The chemical problem at this site is how to cover a largely hydrophobic surface that has polar and charged groups scattered through it. The target is an ATPase from an unclassified Butyrivibrio, possibly a single domain of it, and its helices, strands and loops all contribute to the site. The binder is a 122-residue nanobody. All structures and binding effects described here are computed predictions, not measurements.

Target sequence: MTDYFYTRKEQLEKLLSKYEFEACKLPDGTLAIYNNGARCYHHTKTKEGKSTRSYIPKENYDLVRKLARKTLLLDNIRDAKNELAAIKAYLKVRKKCRYNDILSKNSPYLQFLSPQFAWLDDDGYESNPNHPEALIIKAPKGQFVRSKSEAIIAYALFENHLSYQYEAKQIIDNIIVYPDFSIRHPGNGKTYIWEHFGLADQITYQNSMTSKIRNYINAGYVPGDNLILTFETKDCPLDISYVHTLIQYHFGPFENRI

Starting nanobody: EVQLLESGGGEVQPGGSLRLSCAASGFTLRPLEMSWYRQAPGKQREWVSVIYPGGFTLYAESVKGRFTISRDNAKNTLYLQMSSLRAEDTAVYYCTSVGPPAGGGGRAGLYWGQGTLVTVKP

Here is the predicted structure of the unmutated complex.
């Protein structure tokens, strides 16, 4: 998922400002071309609106190039304005239609919707049974996790009001996995997976890590889309700012999430 | 004013090689996660490869073993070395980066380059 239309809107606004500034530096008037370029004229208007026409001799063809450049810029400006107007109309309609979010945590409609839209249960799900002695770090919702990095991610998800489960059993292509976090995407209702690999520079761990990642990819999860991966090494510890950046990018404001 | 500028595209025969570059600018910090995507005519954009902070890399199955992603952090430049190119690799290739907003305002986002065309002649 991306905010393509918001990004394109900003790009077009910047592009228009640039083009309009460049066009203002170019001569007033327009270029008229006859006989496939053999004769060129500069058309201008007086303050009274009277049209005038001046022949441009070949020694002055720098003016021809400037007027042709301006014609191209004005055409590009018109095209960009048309696209920008369409995007603004789209965004206005989308914003209005999503005003009352049926998918919010407290919506009375959630109980009657497909399970893919329901907020994930906070408890009572099957979780990873292995090494329960390693669950020693406090996390939100009265849960314990296996590392400080997992707790950082869990608190970031919780503080951003995201529906998630820690180490919930998932069946992916008939393989049982326990992702660190399974997250309900608030905009599309799909389950996203976040895996954090805390010992990514150890060779023995890398084989298990690579195998797990390959299983997700083979099942259709896409890194940077619905598969969020973070890695930690001695020389590159987990950056809290990076965690918040990923949350904002993947799950950032859909206008109707609060 | 984050900018990503791709280069190195062009025409190549099947089995040939190209090296794509993506120069990143406008970050106050190094890009956190950088990727290559591609879009063939009439098809949806697809993920190709990603490099993470610390250097770990992943590849789509369709390019694994043929493409290599790398990054020069000193130059803020992402690379994609492509070899054993096939007709189905013909696409516009886009560089992307996940990064914080410059100056601390606004939204964190995915930044996209304008793309560079790779054509593998049949």
């Amino acid at each position: 998922m991306t905010d393509y239309f918001y990004t394109r809107k900003e790009q077009l606004e910047k592009l228009l400002s640039k083009y309009e500034f460049e066009a203002c530096k170019l001569p007033d008037g327009t270029l008229a071309i006859y006989n496939n370029g053999a004769r060129c004229y500069h058309h201008t208007k007086t303050k009274e609106g009277k049209s005038t026409r001046s022949y441009i001799p070949k020694e002055n063809y720098d003016l021809v190039r400037k007027l042709a450049r301006k014609t191209l810029l004005l055409d590009n400006i018109r095209d960009a304005k048309n696209e920008l107007a369409a995007i603004k109309a789209y965004l206005k309609v989308r914003k209005k239609c999503r005003y009352n979010d049926i998918l919010s945590k407290n919506s009375p409609y959630l109980q009657f919707l497909s399970p893919q839209f329901a907020w994930l249960d906070d408890d009572g799900y099957e979780s990873n049974p292995n090494h329960p002695e390693a669950l020693i770090i406090k996390a939100p919702k009265g849960q314990f996790v296996r590392s400080k990095s997992e707790a950082i991610i869990a608190y970031a998800l919780f503080e951003n009001h995201l529906s998630y489960q820690y180490e919930a059993k998932q069946i992916i292509d008939n393989i049982i996995v326990y992702p660190d976090f399974s997250i309900r995407h608030p905009g599309n209702g799909k389950t996203y997976i976040w895996e954090h690999f805390g010992l990514a520079d150890q060779i023995t761990y890398q084989n298990s890590m690579t195998s797990k990642i390959r299983n997700y990819i083979n099942a259709g999860y896409v890194p940077g889309d619905n598969l969020i991966l973070t890695f930690e090494t001695k020389d590159c510890p987990l950056d809290i700012s990076y965690v918040h950046t990923l949350i904002q990018y993947h799950f950032g404001p859909f206008e109707n999430r609060i | 004013e984050v900018q990503l500028l791709e280069s190195g595209g062009g025409e190549v025969q099947p089995g040939g090689s190209l090296r794509l570059s993506c120069a990143a600018s406008g970050f106050t910090l190094r890009p956190l996660e950088m990727s290559w995507y591609r879009q063939a005519p009439g098809k949806q954009r697809e993920w190709v490869s990603v490099i993470y902070p610390g250097g770990f890399t992943l590849y789509a199955e369709s390019v694994k073993g043929r493409f290599t992603i790398s990054r020069d952090n000193a130059k803020n430049t992402l690379y994609l070395q492509m070899s054993s190119l096939r007709a189905e690799d013909t696409a516009v290739y886009y560089c992307t980066s996940v990064g914080p907003p410059a100056g601390g305002g606004g939204r964190a986002g995915l930044y996209w380059g304008q793309g560079t065309l790779v054509t593998v002649k049949p």

Numbering runs sequentially along each chain and follows no antibody scheme. In the starting model, the binder's CDR1 meets target Y242 through L32 and E33. In CDR2, Y52, F56 and L58 cover target M209, I213, P223, L229 and F231, while P53 rests against Y242. CDR3 lies along the target helix bearing T245, Q248 and Y249. This nanobody is the first working design, and a candidate replaces the working design only when it is predicted to bind better.

In the E33Y and L58K candidate, the predicted interaction with the target is greatly weakened. Beforehand, binder E33 hydrogen-bonds to target Y242, and L58 sits against target I213 and P223. The candidate cannot be placed reliably, so its contacts are unknown. A charged lysine on that nonpolar patch is a plausible cause, but its effect cannot be separated from the tyrosine's.

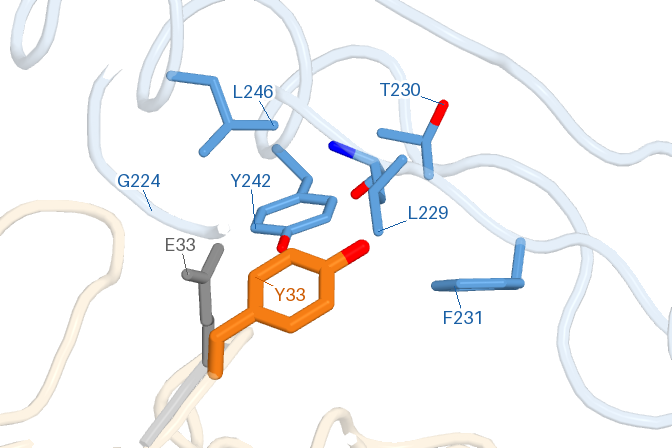
E33Y overlaid on the earlier pose, with the old side chain gray, the new one orange, and target G224, L229, T230, F231, Y242 and L246 blue. Here and below, any dashes link polar atoms that lie close in one sampled model; only those that persist from model to model count as bonds in the text.

For the mutation E33S, the computed call is weaker binding than the working design. Serine only grazes target Y242, probably being too short to keep the glutamate's hydrogen bond. The binder also shifts, and its R107 in CDR3 loses a salt bridge to target D3. Framework K64 moves away from the like-charged target R214, but any relief is evidently not enough.

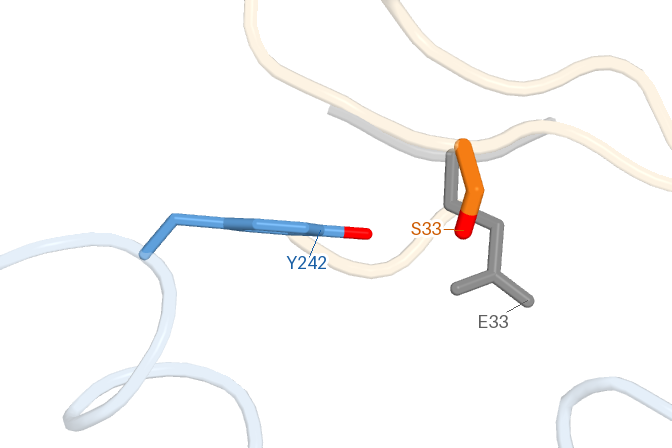
E33S beside target Y242, with the old binder overlaid on the new pose.

The candidate with P31K and V98I is compared with the working design, and its predicted binding is judged better. In CDR3, V98 lies against target Y249. Isoleucine, one carbon larger, keeps that contact, reaches L246 and makes a backbone hydrogen bond to Y242. In CDR1, P31 has no lasting contact, and lysine only brushes target D239 and Y242. Binder E33 gains a backbone hydrogen bond to Y242, while R107 lets go of target D3. Fuller packing by I98 is a likely explanation, though neither mutation is tested alone. Both are carried forward.

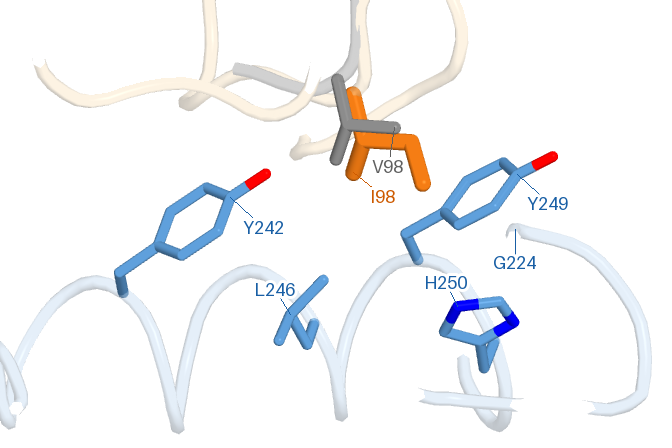
V98I among target G224, Y242, L246, Y249 and H250, with the old binder overlaid on the new pose.

As for R107Y and A108Q in CDR3, this candidate is predicted to bind more loosely. Position 107 trades glancing contact with target Q248 and P253 for packing against D3. A108 sits against target T245 and Q248, whereas glutamine keeps T245 and hydrogen-bonds to it. Framework W47 also gains target V222. However, binder L32 loses its packing with Y242, E33 its backbone bond to that residue, and I98 its contact with L246, which suggests that the larger side chains come at the expense of the existing fit.

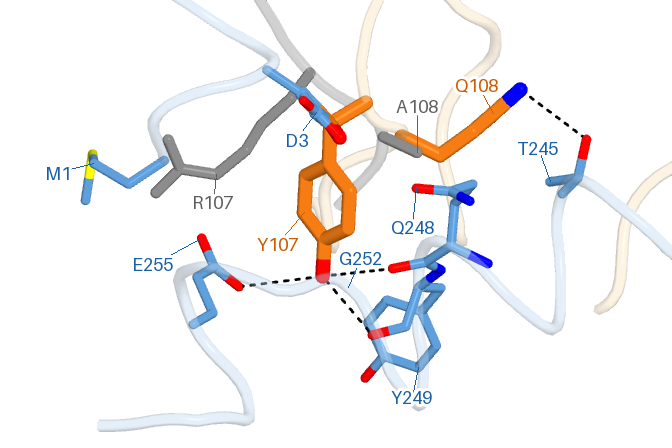
R107Y and A108Q near target D3, T245, Q248 and Y249, with the old binder overlaid on the new pose.

In the P100S candidate, the modelled interaction is weakened. Proline and serine at this CDR3 position both make only marginal contact with target T245, so the contacts do not explain the loss. The proline ring may help hold the loop in shape.

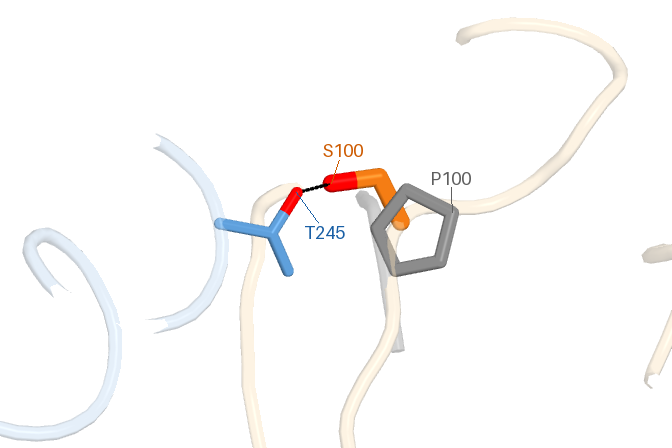
P100S beside target T245.

For L58S, the prediction is much weaker binding than the working design. Leucine in CDR2 covers target I213 and P223, and with a small polar serine in its place no dependable pose emerges. This mutation stands alone, so it supports the inference that position 58 needs nonpolar bulk, in keeping with the earlier candidate containing L58K.

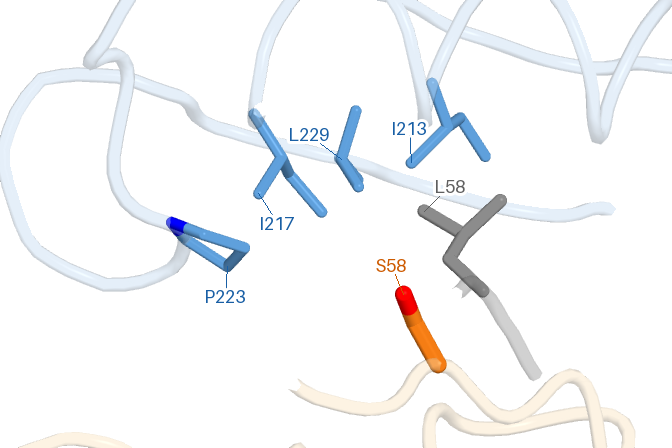
L58S with target I213, I217, P223 and L229.

Set against the working design, the candidate with L32P and E33F is judged equivalent in predicted binding. Proline gives up most of the leucine's contact with target Y242. Phenylalanine lacks the backbone bond that E33 makes to Y242 but lies against target G224 and L246, and binder W47 picks up target V222. New hydrophobic contact may offset what CDR1 loses. Neither mutation is kept.

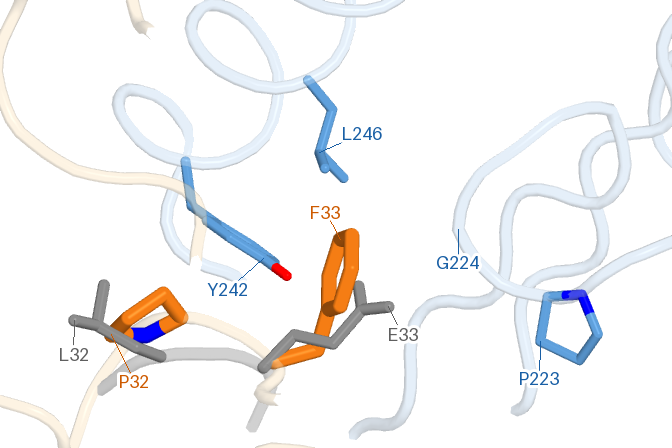
L32P and E33F with target P223, G224, Y242 and L246.

With L32V, the nanobody is expected to bind the target more tightly. Valine rests against target Y242 just as leucine does, and the only other difference is that binder A108 loses target Q248, so the contacts offer no clear reason. The shorter, beta-branched side chain may suit the local backbone or fit the ring more neatly. L32V joins P31K and V98I in the working design.

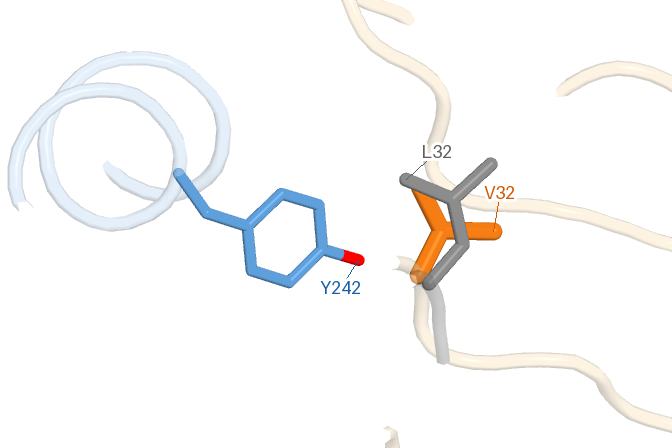
L32V beside target Y242, with the old binder overlaid on the new pose.

In the R107K and Y111W candidate, the computed interaction is greatly weakened. In the current working design's model, R107 again forms a salt bridge with target D3 and lies against D3 and Y6. Lysine keeps the charge but holds no stable contact, perhaps for want of arginine's broad guanidinium group. Position 111, also in CDR3, has no persistent target contact with either ring. Either mutation could be responsible.

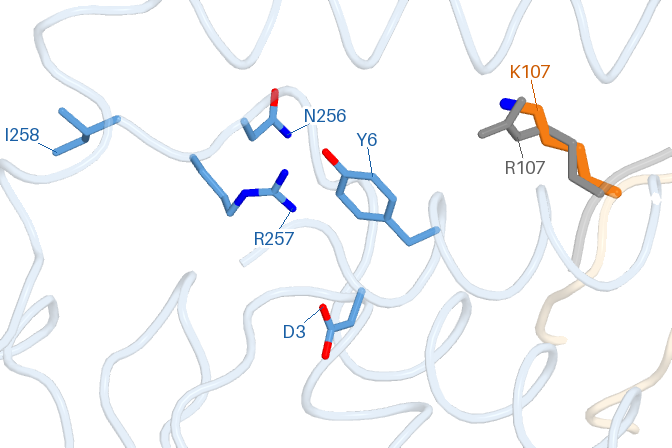
R107K with target D3, Y6, N256, R257 and I258.

For E33M, the computed call is much weaker binding. Methionine keeps the backbone hydrogen bond to target Y242 and adds contact with G224, but the binder moves. Its A108 gains target Q248 and Y249, while I98 loses its own backbone bond to Y242. That displacement may be the cost. Hydrophobicity alone is an incomplete explanation, since phenylalanine here is tolerated alongside L32P.

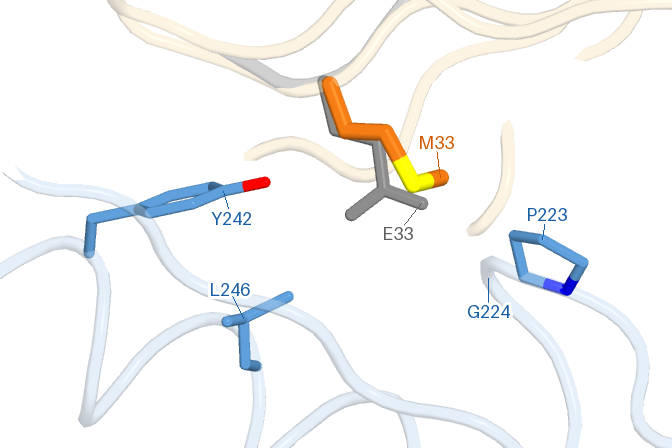
E33M with target P223, G224, Y242 and L246.

The Y52W candidate is weighed against the working design, and its predicted binding is judged far worse. Tyrosine in CDR2 covers the target strand residues L229 and F231. Tryptophan keeps both, adds P223 and hydrogen-bonds to the L229 backbone. Yet the pose changes, parting binder W47 from target P223, L58 from I213, and K64 from R214. The larger ring seems to win its contacts by displacing its neighbours.

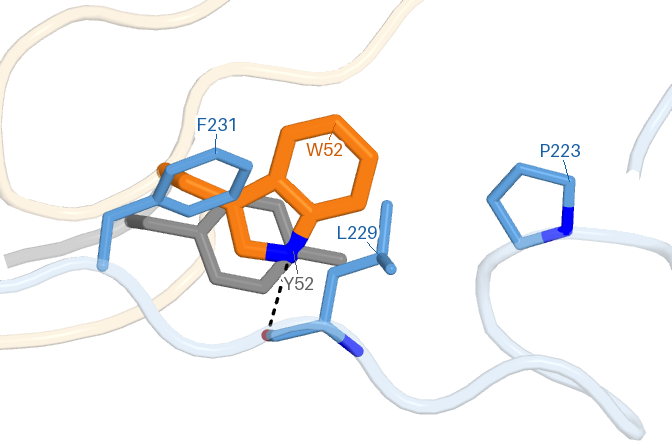
Y52W with target P223, L229 and F231.

As for R30P in CDR1, the candidate is predicted to bind far more loosely. Neither residue engages the target consistently, but the arrangement around target Y242 changes. Binder V32 loses its packing there and E33 and I98 lose their backbone bonds, while E33 gains a different hydrogen bond and P53 gains contact with that tyrosine. Proline restricts the backbone and lacks an amide hydrogen, so it plausibly reshapes the loop.

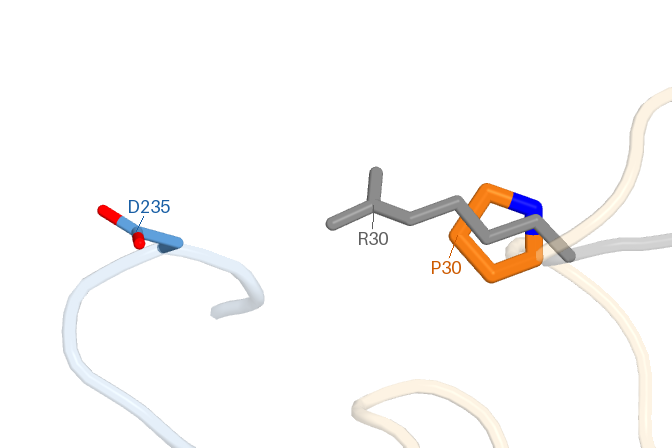
R30P near target D235.

In the V32K candidate, the predicted interaction is weakened. Valine sits firmly against target Y242, whereas lysine only skims it. The binder shifts, and I98 loses its backbone bond to Y242. A long, charged side chain appears to be a poorer partner for this ring than a compact nonpolar one.

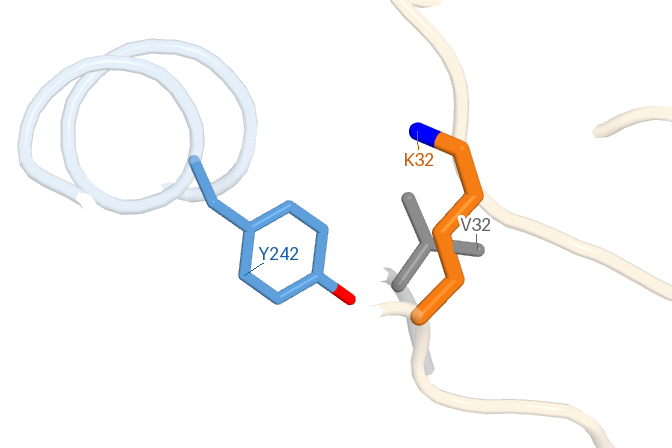
V32K beside target Y242.

For Y111L, the prediction is much weaker binding than the working design. Neither side chain has a sustained target contact, yet binder I98 loses both its packing against target L246 and its backbone bond to Y242, even as E33 gains a hydrogen bond to Y242. Y111 may support the CDR3 conformation that positions I98.

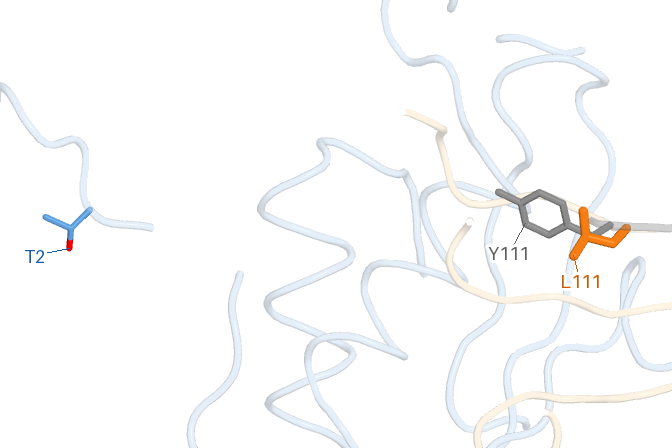
Y111L with target T2.

Compared with the working design, the candidate with R30Q and Y111G is judged far worse in computed binding. Neither position holds on to the target before or after. The binder nevertheless moves, and target Y242 loses both the V32 contact and the I98 backbone bond. This fits a supporting role for Y111, although R30Q may contribute.

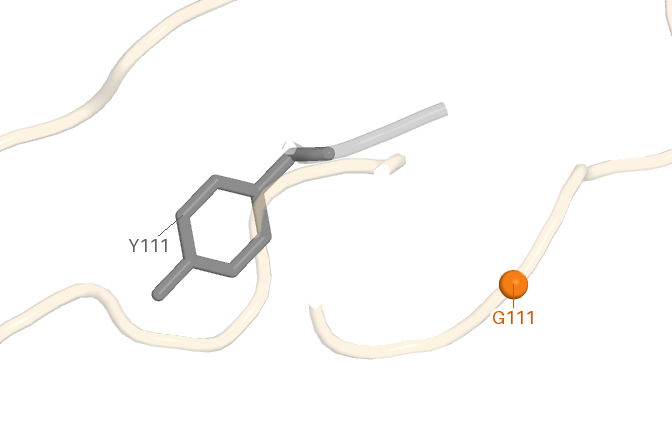
Y111G, with the old binder overlaid on the new pose and no target residue near enough to be drawn.

With P53V in CDR2, the nanobody is expected to bind more loosely. In the working design, proline makes only slight contact with target C236, and valine packs against it more fully. That gain does not explain the result. Losing proline's constraint on the CDR2 turn may cost more than the contact returns.

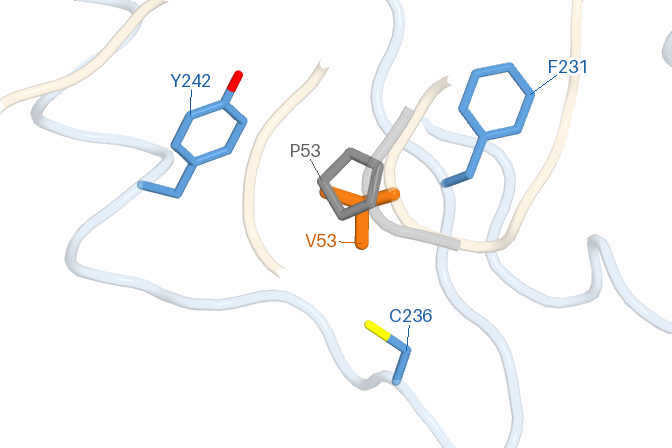
P53V with target F231, C236 and Y242.

In the G54A candidate, the predicted interaction is strengthened. Glycine in CDR2 scarcely reaches target C236, while alanine settles against both F231 and C236 with no contacts lost elsewhere. Its methyl group probably fills a small nonpolar gap. The mutation is carried forward.

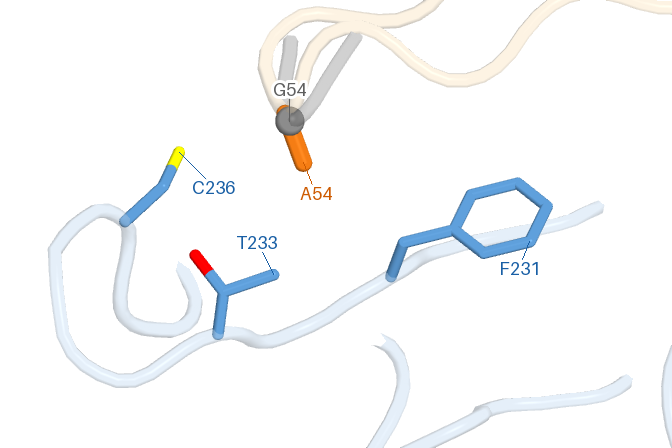
G54A with target F231, T233 and C236.

The best design overall carries P31K, L32V, G54A and V98I. It is predicted to bind far better than the starting nanobody, and its interface is modelled with confidence.

Final nanobody: EVQLLESGGGEVQPGGSLRLSCAASGFTLRKVEMSWYRQAPGKQREWVSVIYPAGFTLYAESVKGRFTISRDNAKNTLYLQMSSLRAEDTAVYYCTSIGPPAGGGGRAGLYWGQGTLVTVKP

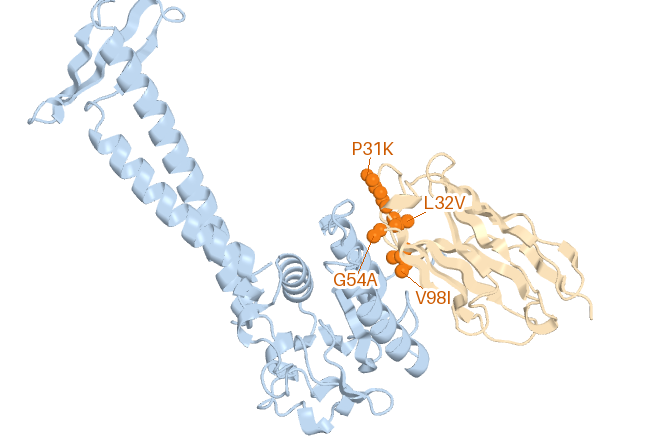
The whole final complex, with the target pale blue, the binder pale orange, and the side chains that differ from the start shown as orange spheres.

The predictions favor a binder that holds two neighbouring regions of this target at once. Around target Y242, L246 and Y249, they favor a compact hydrophobic valine at binder position 32, glutamate at 33 and isoleucine at 98, the last tested only together with K31. Positions 33 and 98 both make backbone hydrogen bonds to Y242, and every candidate that loses the one from I98 fares worse. Binder A108 and L110 extend the nonpolar contact over target T245 and Y249.

On the hydrophobic patch that includes target I213, P223, L229, F231 and C236, the predictions favor tyrosine over tryptophan at binder position 52, a small methyl group at 54 and leucine at 58. Binder W47 and F56 also cover this region but are untested, as is K64, which remains near the like-charged target R214.

The predictions disfavor polar replacements at 58, lysine at 32, and added bulk that gains local contacts while moving the whole binder. They also favor leaving binder R30, P53, P100 and Y111 alone, since these may shape the loops despite having little target contact, and they give no support to the paired changes tried with R107. The modelled gains come with small adjustments in nonpolar fit that leave the main contacts in place.